The target was thiamine-phosphate synthase from Eubacteriales.

Target sequence: MNLLKRDHDILYLIASLEAGEDRINEALKAGVDVIQLREKGISSAEYLKRARLIRRMASLYDVTFIINDRVDIAVLSDADGVHLGRSDLPVSEARKLMGEHRLIGATARTPKEAQKAQADGADYIGSGAWFSTRTKSDAVFLSRETYGKIRRSLVIPSLAVGGITAENCREPIAMGADGVAVSAGLLGESDIQNAVLLFRANMQQ

Starting nanobody, numbered sequentially rather than by an antibody scheme: QVQLQESGGGLVQAGGSLRLSCAVSGIIPGLYRAYWYRQAPGKQRELVAIINVLGFTLYADSAKGRFTISRDNTKNTVYLQMDNLKPEDTAVYYCNAARGFASYWGQGTQVTVSS

Modelled complex:
Amino acid sequence: MNLLKRDHDILYLIASLEAGEDRINEALKAGVDVIQLREKGISSAEYLKRARLIRRMASLYDVTFIINDRVDIAVLSDADGVHLGRSDLPVSEARKLMGEHRLIGATARTPKEAQKAQADGADYIGSGAWFSTRTKSDAVFLSRETYGKIRRSLVIPSLAVGGITAENCREPIAMGADGVAVSAGLLGESDIQNAVLLFRANMQQ
Amino acid sequence: QVQLQESGGGLVQAGGSLRLSCAVSGIIPGLYRAYWYRQAPGKQRELVAIINVLGFTLYADSAKGRFTISRDNTKNTVYLQMDNLKPEDTAVYYCNAARGFASYWGQGTQVTVSS
């Protein structure tokens, strides 16, 4: 199946196992489309161990599984893909290791970055921050104007990221995002299943 | 080619029942999450029900206790049983099938509940 843009609103979960295995399980069960495992400050061996656990959980619910930054962990855990930040391996180099069938996502903050990642074979783009930085002065904030230019330069899926909650997710969707990538806005809720329902309801239209 | 085709809509009196069907082709049976949405004239599309690949279901508050989502993987078909229908349930009902970064919508089926 190609990653074709159709009338869909991708609910993409970014998580560390620090959020709790049970809470992640509830999100997968309730129907997030994609889970990215994102771990910082842990050993490669521990990251691989966690990746294999999330692989099993995601397979149970047929949720697409992505590893953040680490191409080696993605391959070794049999992840469906990898997401590359601006300081990670270039998309073209990661493709050599991932093969033709695994997904590569890339972060882009400018139309030029988005165009290059797409041309190099990225399967989707994440762009932010939309909202997460409204409390921090040193955060890199993505203007709505710049996002409009990014979105127009893409034929692959575009995900809004950074500070997304069920209450604000309609804005990036209205501006043409194909979905949202969320972490605390979903995993910080007391009722995970209800949070997924609310995201689904509020992303429509 | 993935295709979704809803059927089973129509005119029904308040208190009545309807069973909607969504025939799915081009996706392996059971390897997708399925949804029912509805849209009344002049209103935003709203979620009605979710069923995951293992058959776990979730319902919007407006549907709880009256509607049941189910699937038959041998027919690759998703159902919405709607009981105790109210005029407020009048809408076009859409099925949606999703897997990973892809999802597909049917064209919708009209449900009209008269008083």

All structures and effects on binding described here came from structure prediction, and none was measured in a laboratory.

The first variant changed valine 53 to tryptophan in the binder's CDR2, where the valine rested against the target's Tyr61 and Asp62. Compared with the starting design, the initial reference, this was predicted to impair binding severely. No reliable bound arrangement emerged, perhaps because the indole ring was too large for the space.

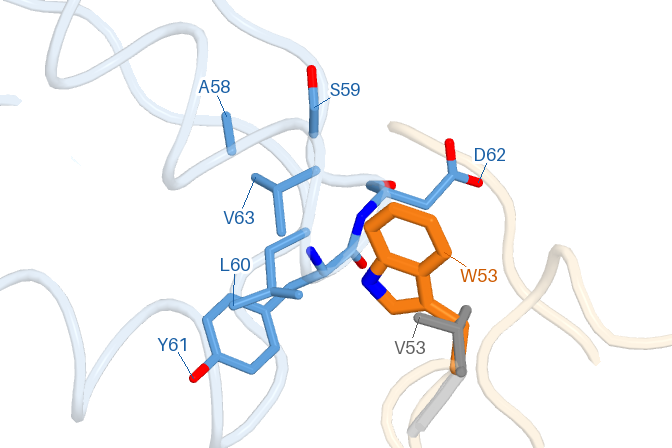
Valine 53 to tryptophan, overlaid on the earlier pose near the target's Tyr61 and Asp62, with the old side chain gray, the new one orange and target residues blue. Throughout, dashed lines are the polar contacts of just the one model drawn; the text follows the consensus of the predictions, so the two can differ.

In CDR1, a change of leucine 31 to alanine shortened a side chain that only grazed the target's Asp62. Predicted binding was essentially unchanged, and the reference stood. Alanine made the same marginal contact, suggesting that the rest of the leucine had contributed little.

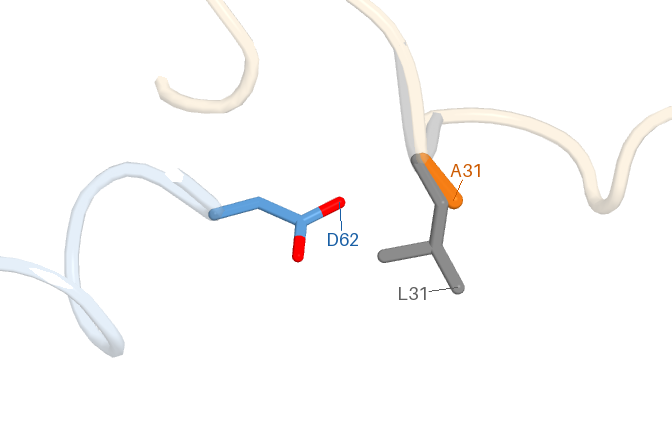
Leucine 31 to alanine, beside the target's Asp62.

The next change, leucine 58 to phenylalanine, affected a CDR2 residue lying against the target's helical residues Ala30, Gln193 and Leu197. It was predicted to destabilize the complex markedly. The ring kept those partners and reached Lys29 too, but the binder's Phe56 lost the target's Gln193, and its Tyr35 lost a hydrogen bond to the target's Arg200. The rigid ring may have displaced its neighbors.

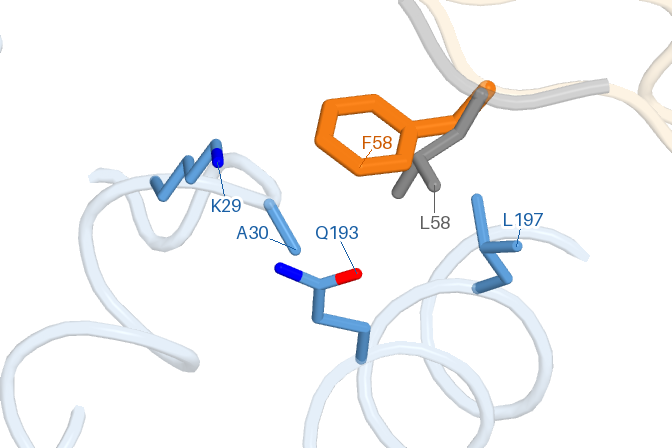
Leucine 58 to phenylalanine, with the target's Lys29, Ala30, Gln193 and Leu197.

Changing arginine 99 to glycine in CDR3 replaced a residue that lay against the target's Asp62 and formed a salt bridge with it. A large impairment of binding was predicted, and the model could not place the nanobody with confidence. Glycine offers no charge and makes a loop more flexible, and either could have mattered.

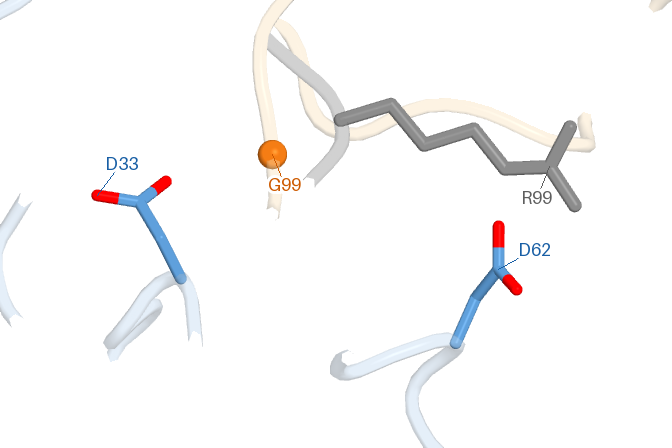
Arginine 99 to glycine, near the target's Asp33 and Asp62.

Another CDR3 variant changed phenylalanine 101 to proline. The phenyl ring sat among the target's Ile10, Tyr12, Val34, Leu103 and Tyr124, a hydrophobic cluster on its strands. The change was predicted to destabilize the complex greatly. No dependable pose remained, probably because proline could not fill the site, and it may also have distorted the loop.

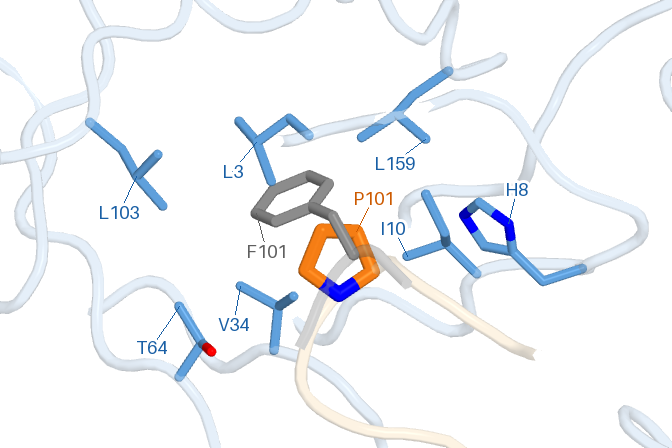
Proline in place of phenylalanine 101, overlaid on the earlier pose near the target's Ile10, Val34 and Leu103.

A change of phenylalanine 101 to isoleucine placed an aliphatic side chain at the same cluster. This too was predicted to impair binding severely, and the binder's position was uncertain. Hydrophobicity alone was apparently insufficient without the ring's reach and flat shape.

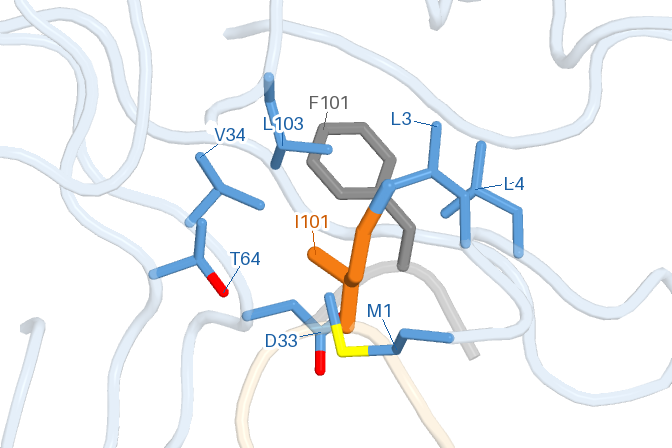
Phenylalanine 101 to isoleucine, with the target's Val34, Thr64 and Leu103.

Further along CDR3, serine 103 to glycine removed a side chain from a residue that hydrogen-bonded to the backbone of the target's Asp7 and touched His8. The variant was predicted to improve binding greatly and became the reference. Glycine only brushed those residues. Elsewhere, the binder's Leu47 gained contact with the target's Ala201, while the target's Arg200 lost both its hydrogen bond to the binder's Tyr35 and its proximity to the like-charged Arg33. The loop may have settled more comfortably, though similar shifts had appeared in variants that did not improve.

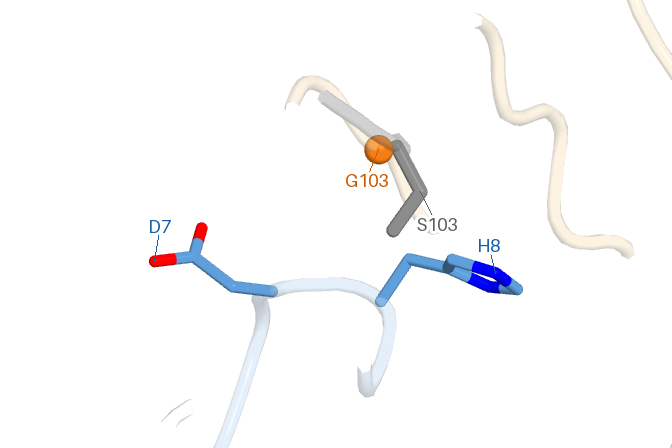
Serine 103 to glycine, beside the target's Asp7 and His8.

In this background, leucine 58 to isoleucine altered the branching of the side chain facing the target's Ala30, Gln193 and Leu197. The prediction was a strongly destabilized complex. Isoleucine kept the same partners, but the target's Arg200 lost the binder's Leu47, regained its bond to Tyr35 and again lay near Arg33. Branching next to the backbone may have fitted poorly, although the local contacts did not show why.

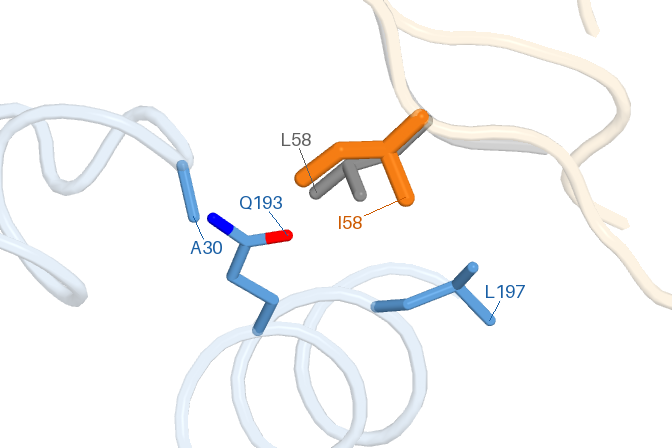
Leucine 58 to isoleucine, with the target's Ala30, Gln193 and Leu197.

The change of leucine 54 to valine shortened a CDR2 side chain that lay on the target's Leu60 and Tyr61. It was predicted to improve binding and was carried forward alongside Gly103. Valine retained only Tyr61. A compact residue may have sat more easily against this helix, but the contacts alone did not explain the gain.

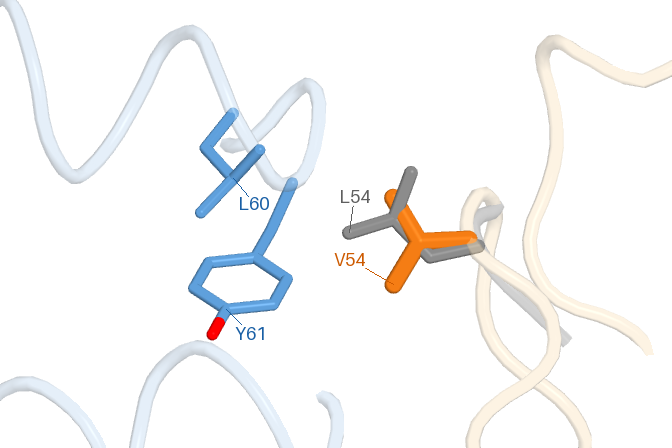
Leucine 54 to valine, against the target's Leu60 and Tyr61.

The following variant changed phenylalanine 101 to valine, at a ring that now touched the target's Pro157 as well as the strand cluster. Binding was predicted to be greatly impaired. Valine reached only Ile10, presumably leaving much of the site empty, and a new hydrogen bond from the binder's Arg33 to the backbone of the target's Asp62 did not compensate.

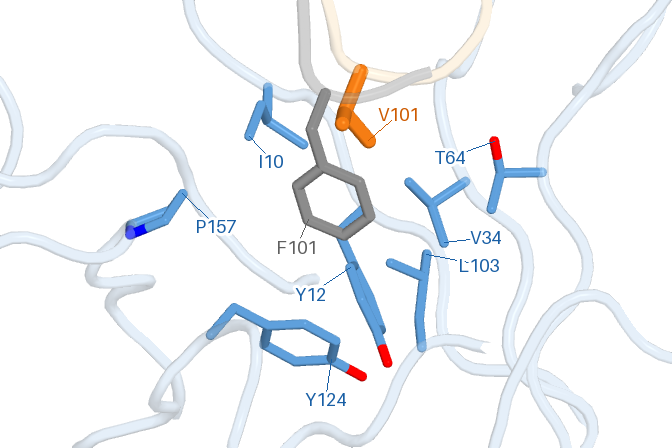
Phenylalanine 101 to valine, among the target's Ile10, Tyr12, Val34, Leu103, Tyr124 and Pro157.

Next to it, alanine 102 to threonine added a hydroxyl at a position with no consistent target contact. The change was predicted to leave binding about the same and was not kept. Threonine found no lasting partner either, and the binder's Phe101 lost the target's Pro157 at little apparent cost.

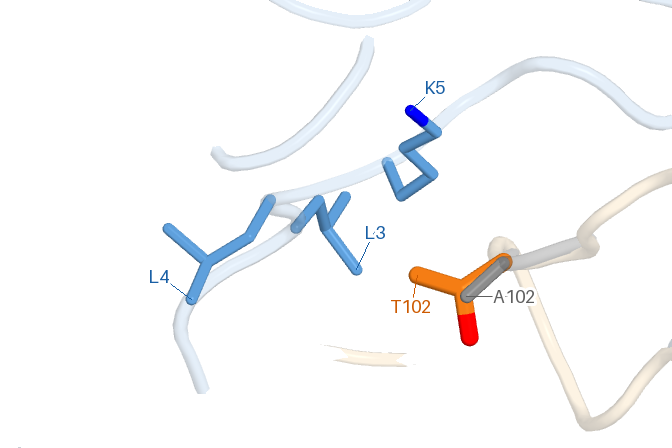
Alanine 102 to threonine, near the target's Leu3, Leu4 and Lys5.

By the time of the change of leucine 58 to methionine, the leucine touched the target's Ala30 and Gln193. The predicted stability of the complex hardly moved, so leucine stayed. Methionine kept both contacts. Like leucine, it is flexible and unbranched next to the backbone, which may explain why it was tolerated where phenylalanine and isoleucine were not.

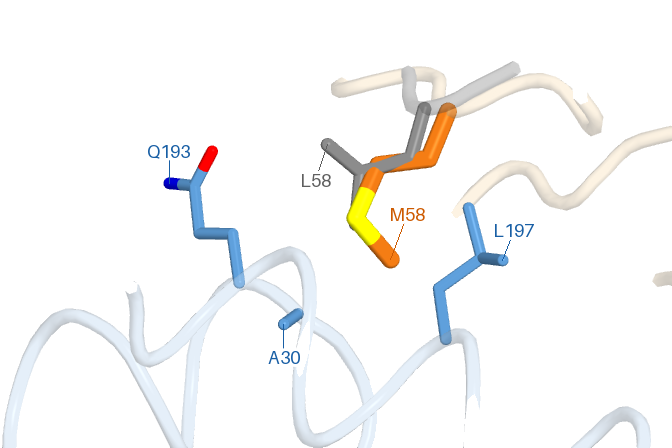
Leucine 58 to methionine, with the target's Ala30, Gln193 and Leu197.

The change of phenylalanine 101 to isoleucine recurred with Val54 and Gly103 in place and the ring spanning the target's strand cluster and Pro157. It was again predicted to impair binding severely. This time a pose was obtained, in which isoleucine touched only Ile10, supporting the inference that it could not cover the site.

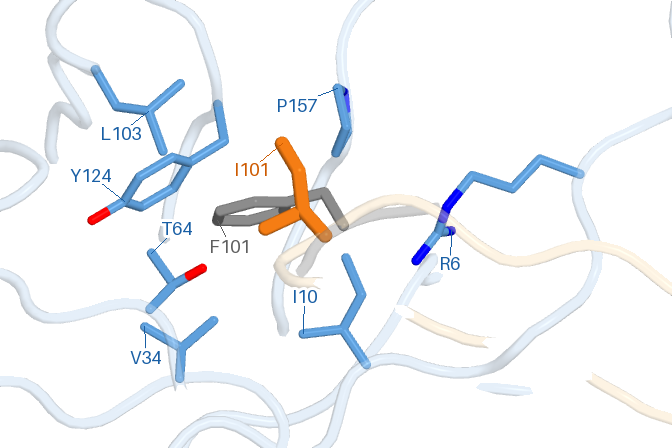
Phenylalanine 101 to isoleucine, with the target's Ile10, Val34, Leu103, Tyr124 and Pro157.

The same reference received the change of phenylalanine 101 to proline, at those same ring contacts. Strong destabilization was predicted, once more without a trustworthy pose. The gains elsewhere apparently could not substitute for the ring.

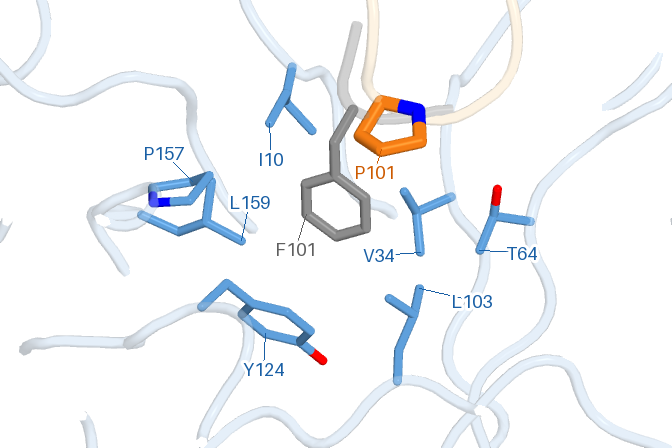
Phenylalanine 101 to proline, near the target's Ile10, Val34, Leu103, Tyr124 and Pro157.

At the base of CDR3, asparagine 96 to glutamate replaced a residue hydrogen-bonded to the target's His8. This variant was predicted to stabilize the complex and became the reference. Glutamate kept the bond and also lay against the histidine, although the binder's Leu58 and Phe101 lost the target's Gln193 and Tyr12, respectively. The longer side chain probably met the imidazole better, and its charge would help if the histidine were protonated.

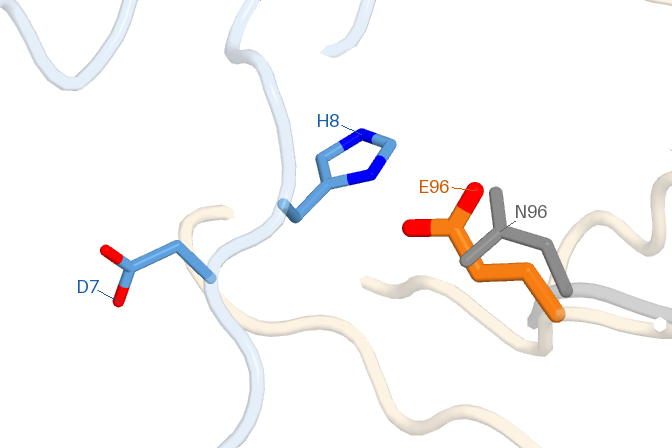
Asparagine 96 to glutamate, beside the target's Asp7 and His8.

In CDR1, arginine 33 to tyrosine replaced a side chain that touched the target's Gly31 and Asp33 and formed a salt bridge with the latter. The model predicted greatly impaired binding and gave no convincing placement. A neutral, rigid ring probably could not stand in for a flexible cation beside the aspartate.

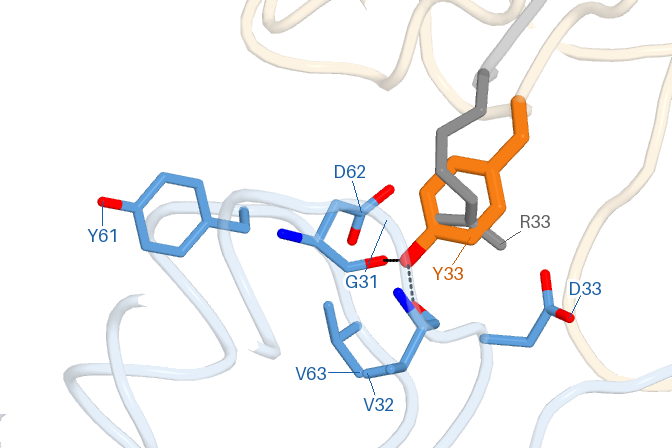
Arginine 33 to tyrosine, near the target's Gly31, Asp33 and Asp62.

A change of tyrosine 104 to tryptophan enlarged a CDR3 residue that by then had no persistent target contact. No appreciable effect on binding was predicted, and tyrosine was retained. Tryptophan also stayed clear of the target, which probably explained the tolerance, while the binder's Phe101 regained the target's Tyr12.

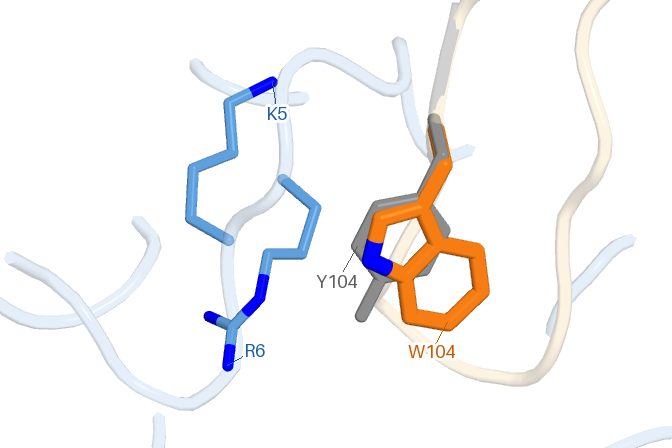
Tyrosine 104 to tryptophan, near the target's Lys5 and Arg6.

The change of arginine 99 to glycine was also made in this reference, where the arginine still formed its salt bridge with the target's Asp62. It was predicted to destabilize the complex markedly. Glycine made no lasting contact, the nanobody shifted, and its Trp105 lost a hydrogen bond to the backbone of the target's Asp7. The charge pair may therefore have helped to position the whole binder.

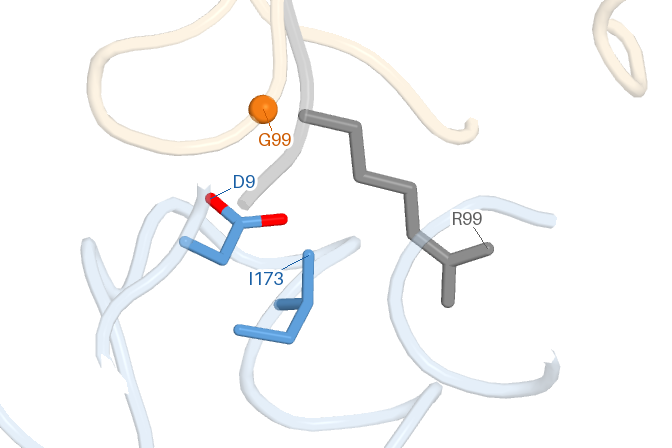
Arginine 99 to glycine, with the old binder overlaid on the new pose and the target's Asp9 and Ile173 drawn.

The best design combined leucine 54 to valine, asparagine 96 to glutamate and serine 103 to glycine. It was predicted to bind much better than the starting nanobody, with a confidently modelled interface.

Final sequence: QVQLQESGGGLVQAGGSLRLSCAVSGIIPGLYRAYWYRQAPGKQRELVAIINVVGFTLYADSAKGRFTISRDNTKNTVYLQMDNLKPEDTAVYYCEAARGFAGYWGQGTQVTVSS

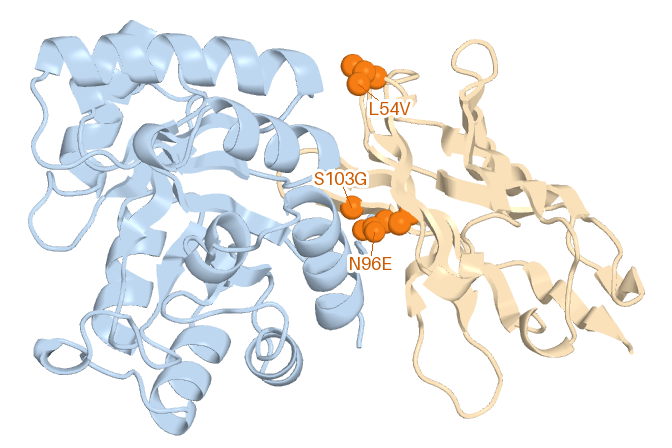
The final complex, with the target pale blue, the binder pale orange and side chains that differ from the start shown as orange spheres.

For this target, the predictions favored an aromatic anchor supported by salt bridges. The binder's Phe101 filled the site formed by the target's Ile10, Val34, Leu103, Tyr124 and Pro157, while its Arg33 and Arg99 paired with the target's Asp33 and Asp62. Along the target's Asp7 and His8, they favored glutamate at binder position 96 and glycine at 103. In CDR2, they favored compact valines at 53 and 54 against the target's Tyr61, and leucine or methionine at 58 against its Ala30. Framework residues, including Tyr37, Arg45 and Leu47, met the target's helix from Leu197 to Gln204, but their importance was untested. Binder positions 31, 102 and 104 tolerated the changes tried without benefit. The predictions disfavored smaller, nonaromatic residues at 101, loss of either arginine, tryptophan at 53, and phenylalanine or isoleucine at 58. Additional contacts were not in themselves a sign of better predicted binding, since the largest gain came from removing a side chain.